Variants of a minibinder against MTH_224

The target was the UPF0058 protein MTH_224 from Methanothermobacter thermautotrophicus.

Target sequence: MYKDEMIQLHQFLVYVLKYLENGYDIKDECEEYFSLNISPHHIHRTKAEHKYAIFVLSSAISEILARKEGNNLPPNVVNGLSELARRSRKEVVKMEARLEAK

Starting binder sequence: QNRFKEAMERAKEFIDGKLSISEIKIAESEVLDLTVHVFKYDDDEYADEKINLMQKLVRAIFSVIIKAKKNQ

Folding the sequences together gives this model.
């Protein structure tokens, strides 16, 4: 349902990342995303985990575009995506705490 | 659901450089719609913020791809 669509959005962003990797130094911006070890093919991962990965990756892509393309992406959008990533991390941590308390 | 599956196939094709500019703009519209569907059902309180920020990112991504295509 919407988990499938979330995985599809996650996959799109990975395709965008692959596009940007060609000829670009993106290591610093993408380090957090890769450290998550959450990929679109991990279909057993929860919706909250995929959403978290989406915002971390979106934040990374926004930083790459802001650096390379200048004014195409305003700083408030970059900062907003970073905040969404932090908010989504809290949701994942909260979900894990609930499952452990059972 | 078929609409979003088709959008994902078009997204892959534009990254592989297979699409015309008019087809890339269609793919952009489809991915913009995907962002609405993903976040519309996920979170009532922050859905509009998520959609707005994600759509601005999607537009910026496609702007870069279209610019690169025009320079080929």
């Amino acid at each position: 349902m919407y988990k499938d669509e979330m995985i599809q959005l996650h996959q799109f962003l990975v395709y965008v990342l692959k596009y940007l990797e060609n000829g670009y130094d993106i290591k610093d911006e993408c380090e957090e995303y890769f450290s998550l070890n959450i990929s679109p093919h991990h279909i057993h991962r929860t919706k909250a985990e995929h959403k978290y990965a989406i915002f971390v990756l979106s934040s990374a892509i926004s930083e790459i575009l802001a650096r390379k393309e200048g004014n195409n992406l305003p700083p408030n959008v970059v900062n907003g995506l970073s905040e969404l990533a932090r908010r989504s991390r809290k949701e994942v941590v909260k979900m894990e705490a609930r499952l452990e308390a059972k | 659901q078929n609409r979003f599956k088709e959008a994902m196939e078009r997204a892959k094709e534009f990254i592989d450089g297979k699409l015309s500019i008019s087809e890339i703009k269609i793919a952009e519209s489809e991915v913009l719609d995907l962002t609405v569907h993903v976040f519309k059902y996920d979170d009532d309180e922050y859905a509009d913020e998520k959609i707005n920020l994600m759509q601005k990112l999607v537009r910026a991504i496609f702007s870069v791809i279209i610019k690169a295509k025009k320079n080929q």

All structures and outcomes here were computed rather than measured, so every effect on binding is a prediction.

1. Val64Leu lengthened a side chain in the binder's third helix that lay against target Glu69. The mutant was level with the starting design by the score. Leu64 met target Asn71 instead, apparently trading one peripheral contact for another, and the starting design remained the current lead.

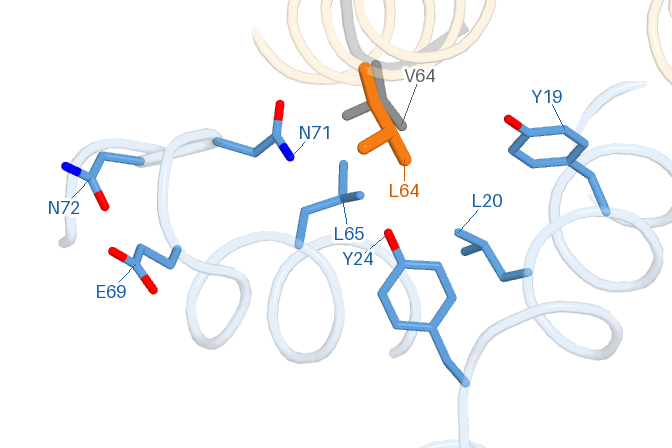
Val64Leu, with the old side chain in gray, the new one in orange, and target residues including Glu69 and Asn71 in blue. The close-ups each come from a single predicted structure, whose polar contacts are dashed; the text goes by what most predictions agree on, which may be fewer bonds.

2. In Ile15Gly+Lys50Ser, the first-helix isoleucine had rested on target Tyr15, while the third-helix lysine had touched target Phe55 and Leu84, close to target Lys51. The pair was predicted to improve binding and became the current lead. Ser50 kept the Phe55 contact, Gly15 grazed target Tyr19, and binder Asp44 gained a salt bridge to Lys51. Relief of repulsion between the lysines was a plausible cause, though neither change was tested alone.

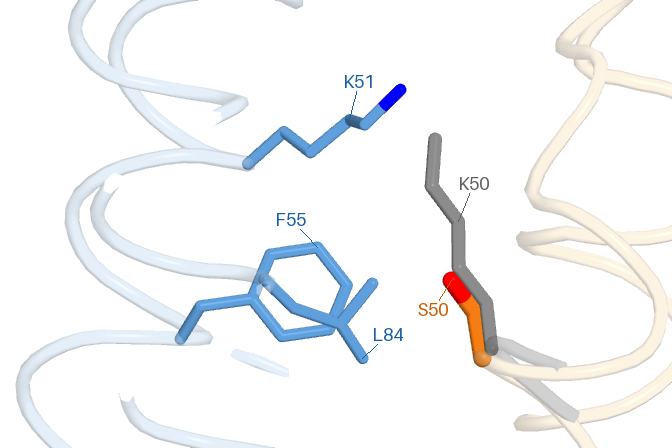
Lys50Ser beside target Lys51, Phe55 and Leu84.

3. His37Glu placed an acid in the second helix, where histidine had only brushed target Glu5. This mutant underperformed the current lead in silico. Glu37 sat near Glu5, and binder Met8 and Ala11 lost contact with target Phe12. In this background, the close approach of two carboxylates was probably unfavorable.

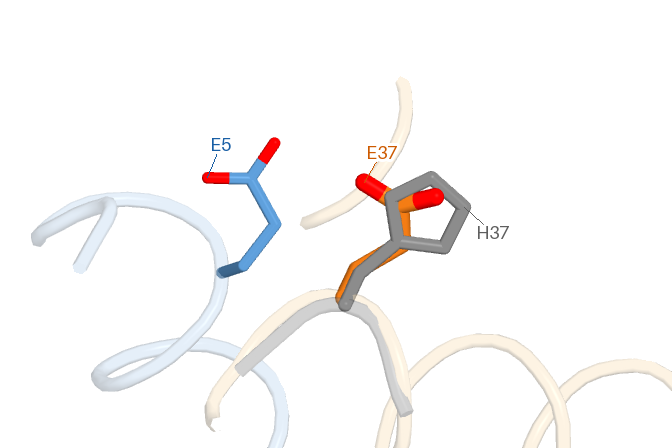
His37Glu and target Glu5.

4. Met8His+Leu53Gln made two hydrophobic positions polar. In the first helix, Met8 had contacted target Gln8 and Phe12; in the third, Leu53 had nestled among target Val77, Gly80, Leu81 and Leu84. By the score, the mutant was inferior. His8 shifted to target Gln11 and Tyr15, and Gln53 retained only the leucines. An amide likely suited that nonpolar patch poorly, but the histidine may have shared the blame.

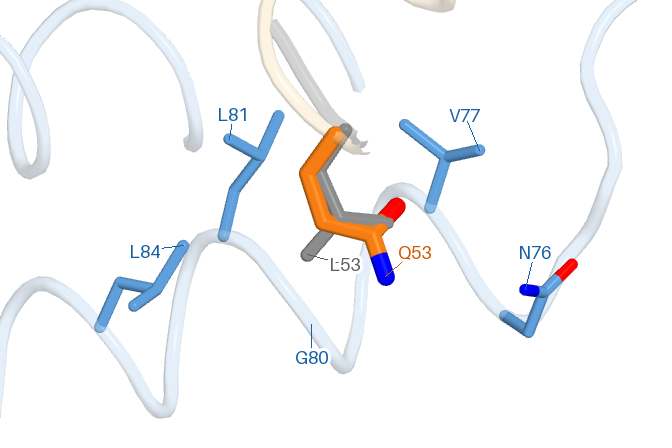
Leu53Gln with target Val77, Gly80, Leu81 and Leu84.

5. Phe39Met+Met54Tyr altered the middle of the interface. Second-helix Phe39 had bridged target Leu9 and Phe55, and third-helix Met54 had touched both of those and target Ser58. The changes were predicted to impair binding severely. Met39 kept only Phe55, while Tyr54 hydrogen-bonded to Ser58 and the backbone of target Ile54. Losing the ring at position 39, crowding at 54, or both may have outweighed the new bonds.

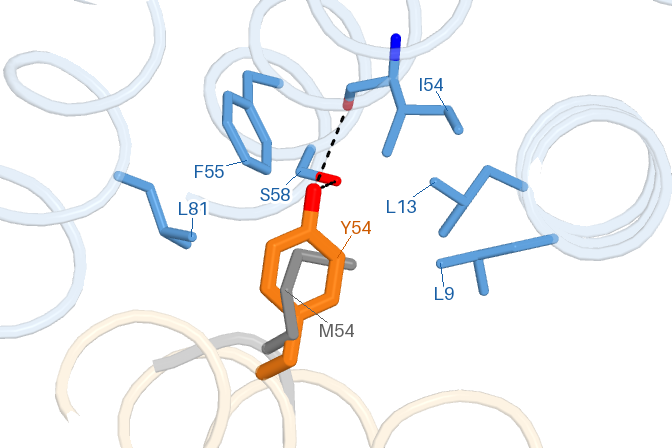
Met54Tyr among target Ile54, Phe55, Ser58 and Leu81.

6. Glu13Asp+Lys70Ala changed residues in the first and third helices that had no stable contact with the target. The mutant slightly underperformed in silico. Neither replacement reached the target, and although binder Ser63 gained a hydrogen bond to target Asn72, the contacts did not explain the small decline.

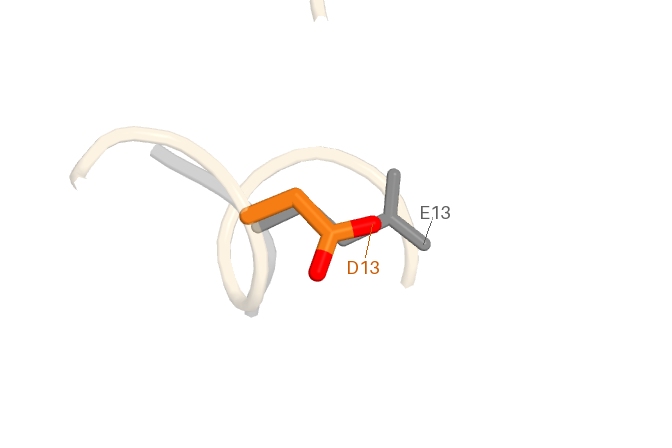
Glu13Asp, with no target residue near enough to be drawn.

7. Phe39Val+Asp42Glu replaced the ring lying against target Leu9 and Phe55, together with a loop aspartate that formed a salt bridge to target Lys51. The result was far inferior to the current lead by the score. Val39 reached only Phe55, Glu42 had no lasting partner, and the first helix rearranged its contacts. A second large drop on replacing Phe39 suggested that its ring mattered, although the lost salt bridge could also have contributed.

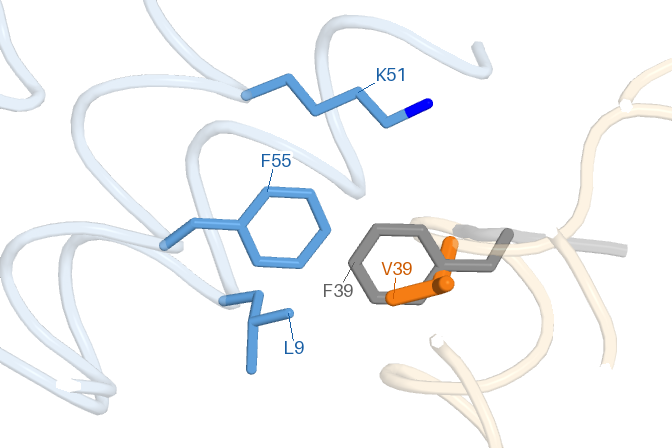
Phe39Val facing target Leu9, Lys51 and Phe55.

8. Ala27Leu+Asp44Ser enlarged a second-helix residue with no regular target partner and removed a loop carboxylate paired with target Lys51. It slightly outperformed the current lead in silico and took its place. Leu27 still made no persistent contact, and Ser44 only skimmed target Lys51 and Glu91. Binder Phe14 gained contacts with target Tyr15 and Val16, so the benefit may have come indirectly, through the seating of the first helix.

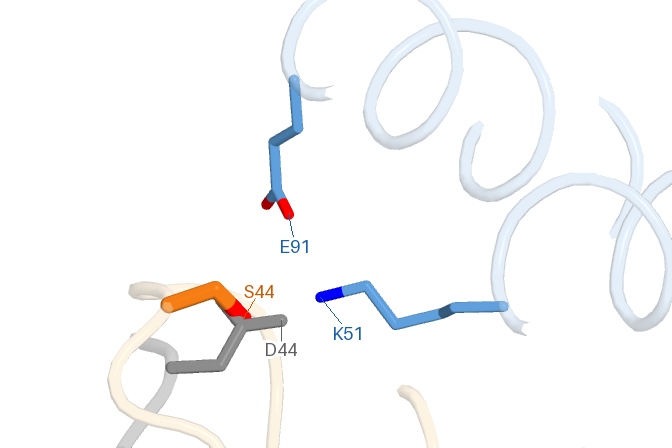
Asp44Ser near target Lys51 and Glu91.

9. His37Glu+Lys56Ser changed the histidine, now resting against target Glu5, and a third-helix lysine touching target Val77. Predicted binding was essentially unchanged, and the pair was not kept. Ser56 still met Val77, while binder Phe39 lost its contact with target Leu9. Glu37 only grazed target Tyr2 and Glu5, which may explain why the acid was tolerated here, unlike in mutant 3.

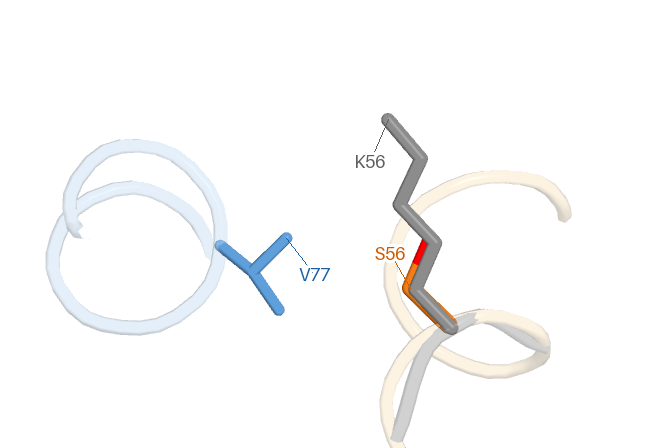
Lys56Ser next to target Val77.

10. Ile65Ala trimmed a third-helix side chain that leaned on target Tyr19. The mutant was superior by the score and became the current lead. Ala65 still touched Tyr19, binder Gly15 formed a backbone-to-backbone hydrogen bond with that tyrosine, and binder Asp16 paired with target Lys18. The smaller residue probably let the end of the first helix settle against the target, even though binder Phe14 and Ile61 drew away from target Phe12.

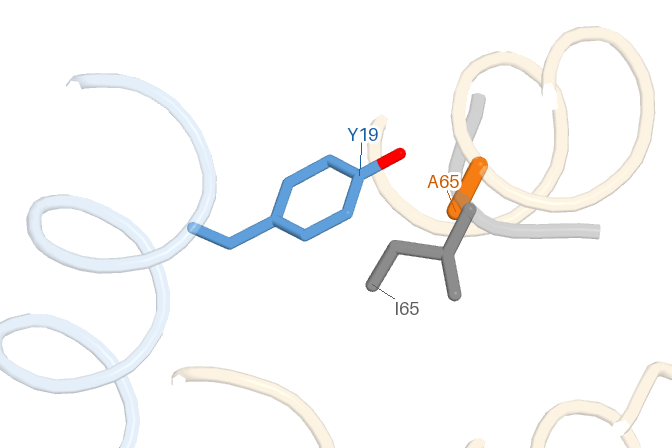
Ile65Ala and target Tyr19.

11. In Met8Ile+Phe62Met, the original methionine had spanned target Gln8, Gln11, Phe12 and Tyr15, and the third-helix phenylalanine had met target Phe12. The mutant matched the current lead in silico without displacing it. Ile8 kept only Gln8, but Met62 still touched Phe12 and binder Leu27 joined it. Other nonpolar side chains seemed able to share the covering of that ring.

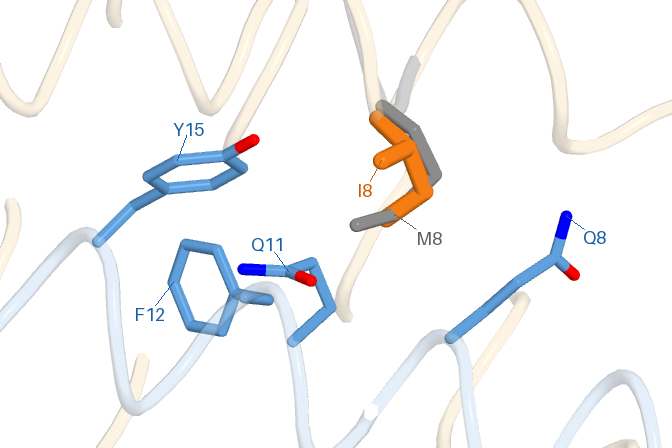
Met8Ile with target Gln8, Gln11, Phe12 and Tyr15.

12. Tyr46Asp removed a loop tyrosine that lay across target Lys51, Leu84, Arg87 and Glu91 and hydrogen-bonded to the last of these. No real difference in binding was predicted, so the current lead stood. Asp46 stayed against Leu84 and formed a salt bridge with Arg87, which perhaps compensated for the lost ring.

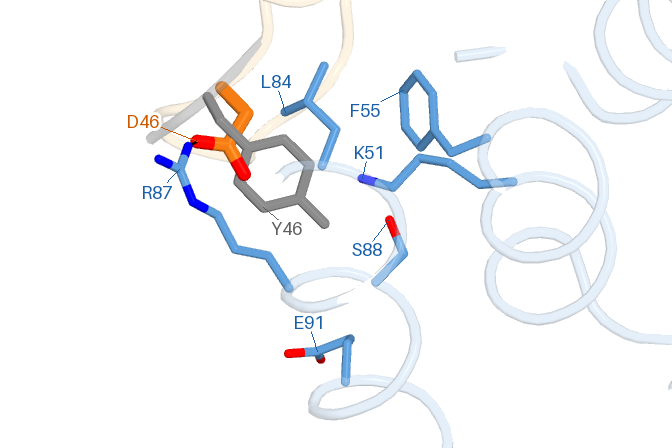
Tyr46Asp amid target Lys51, Leu84, Arg87 and Glu91.

13. His37Tyr put a larger ring where the histidine now made only glancing contact with target Tyr2. By the score, the change was neutral, and it was left behind. Tyr37 lay against target Glu5, a contact that presumably added little at the rim of the interface.

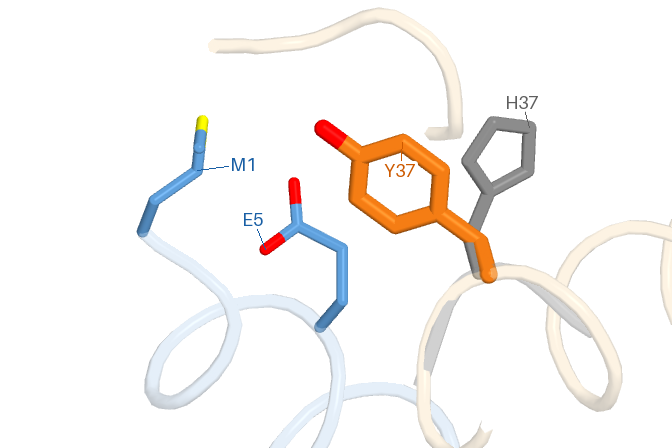
His37Tyr beside target Met1 and Glu5.

14. Tyr41Phe+Leu57Tyr changed a loop residue touching target Tyr2 and a third-helix leucine seated among target Ser58, Ser62 and Leu81. A slight impairment of binding was predicted. Phe41 kept its partner, and Tyr57 additionally reached target Leu13 and Ile61, but binder Leu53 lost target Leu81 and binder Met54 lost target Ser58. The bulkier ring may have displaced its neighbors, though the pairing left that uncertain.

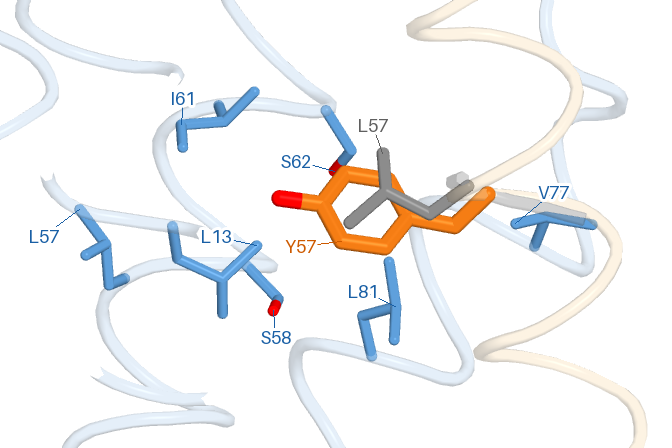
Leu57Tyr among target Leu13, Ser58, Ile61, Ser62 and Leu81.

15. Lys12Met+Met54Thr replaced a first-helix lysine lying along target Tyr15 and the methionine against target Phe55 and Ser58. This mutant performed on a par with the current lead in silico and was not adopted. Met12 preserved the Tyr15 contact, whereas Thr54 scarcely reached target Phe55 and Leu81. Snug packing at position 54 therefore seemed dispensable, unless Met12 had offset its loss.

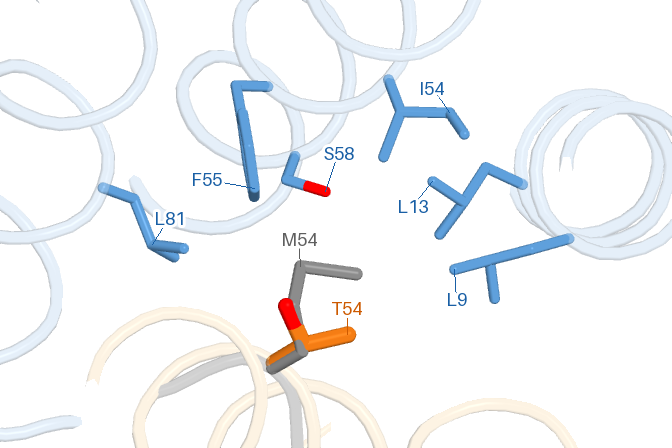
Met54Thr with target Phe55, Ser58 and Leu81.

16. Ala11Met+Ser50Ala altered a first-helix alanine touching target Tyr15 and the serine against target Phe55. The two designs were comparable by the score, and the current lead was retained. Ala50 kept Phe55, suggesting that the hydroxyl was unnecessary. Met11 covered target Phe12 and Tyr15 while binder Met8 lost both, so one methionine apparently just took over from the other.

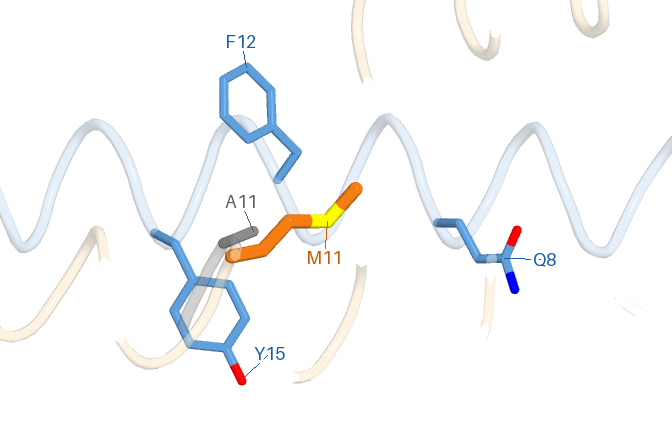
Ala11Met near target Gln8, Phe12 and Tyr15.

17. Glu45Gly+Phe62Met removed a loop side chain with no consistent target contact and again replaced the ring touching target Phe12. The changes were predicted to leave binding much as it was and were not carried forward. Gly45 brushed target Arg87, and Met62 held on to Phe12. As in mutant 11, a flexible hydrophobic residue appeared sufficient at position 62.

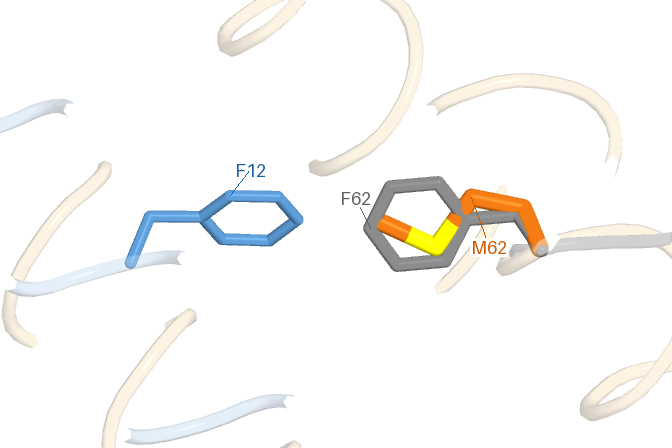
Phe62Met and target Phe12.

18. Phe14Trp+His37Lys enlarged a first-helix ring lying against target Val16 and Tyr19 and replaced the histidine that grazed target Tyr2. The mutant was slightly inferior by the score. Trp14 added target Phe12 and Lys37 formed a salt bridge with target Glu5, yet binder Met8 lost target Gln11 and Tyr15, and binder Gly15 lost its hydrogen bond. The larger indole may have nudged the first helix, although its effect was not isolated.

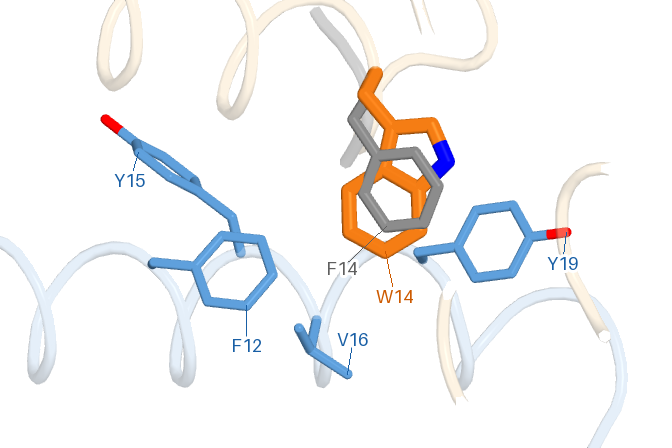
Phe14Trp facing target Phe12, Tyr15, Val16 and Tyr19.

19. Phe39Tyr added a hydroxyl to the ring set among target Leu9, Lys51 and Phe55. In silico, it roughly tied with the current lead, which stayed in place. Tyr39 retained Leu9 and Phe55. Set beside the methionine and valine mutants, this supported the inference that the site favored an aromatic ring.

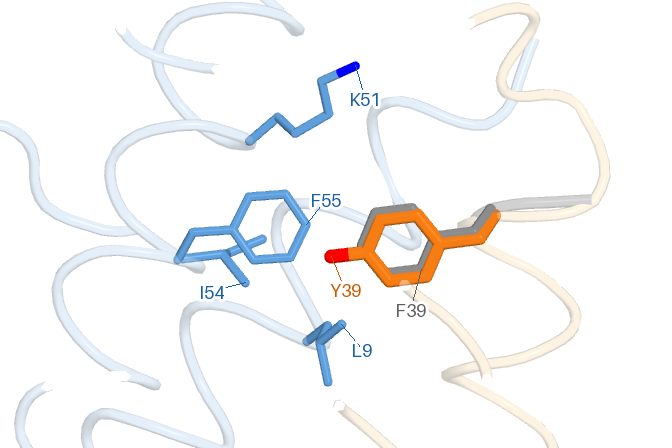
Phe39Tyr with target Leu9, Lys51, Ile54 and Phe55.

The best design overall was mutant 10, which carried Ile15Gly+Ala27Leu+Asp44Ser+Lys50Ser+Ile65Ala. It far outperformed the starting design in silico, and its interface was modeled with confidence.

Final binder sequence: QNRFKEAMERAKEFGDGKLSISEIKILESEVLDLTVHVFKYDDSEYADESINLMQKLVRAIFSVAIKAKKNQ

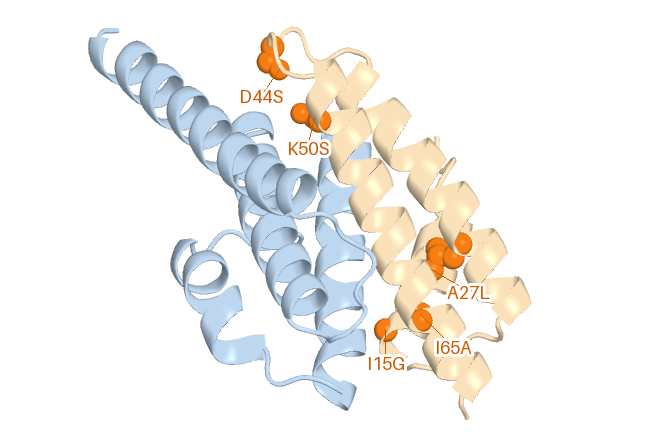
The whole final complex, with the target in pale blue, the binder in pale orange, and side chains that differ from the start as orange spheres.

The predictions favored a largely nonpolar binding face. Binder Leu34 and Val38 covered target Leu9, Phe39 lay between target Leu9 and Phe55, and Leu53 and Leu57 met the patch around target Leu81. An aromatic residue at 39 and leucines at 53 and 57 appeared preferable, though the evidence came mostly from paired changes. Around target Phe12 and Tyr15, binder positions 8, 11, 12 and 62 accepted hydrophobic substitutes.

Small residues were favored near target Tyr19: alanine at binder position 65, the only gain isolated to one change, and possibly glycine at 15. Near target Lys51, the models favored a small neutral residue at binder position 50. Binder Asp16, Asp42 and Glu49 supplied salt bridges to target Lys18, Lys51 and Arg87, respectively.

The predictions argued against close like charges, a polar residue at binder position 53, and bulkier rings at 14, 54 or 57. Extra contacts alone did not reliably improve predicted binding, since they often came as neighboring residues lost theirs.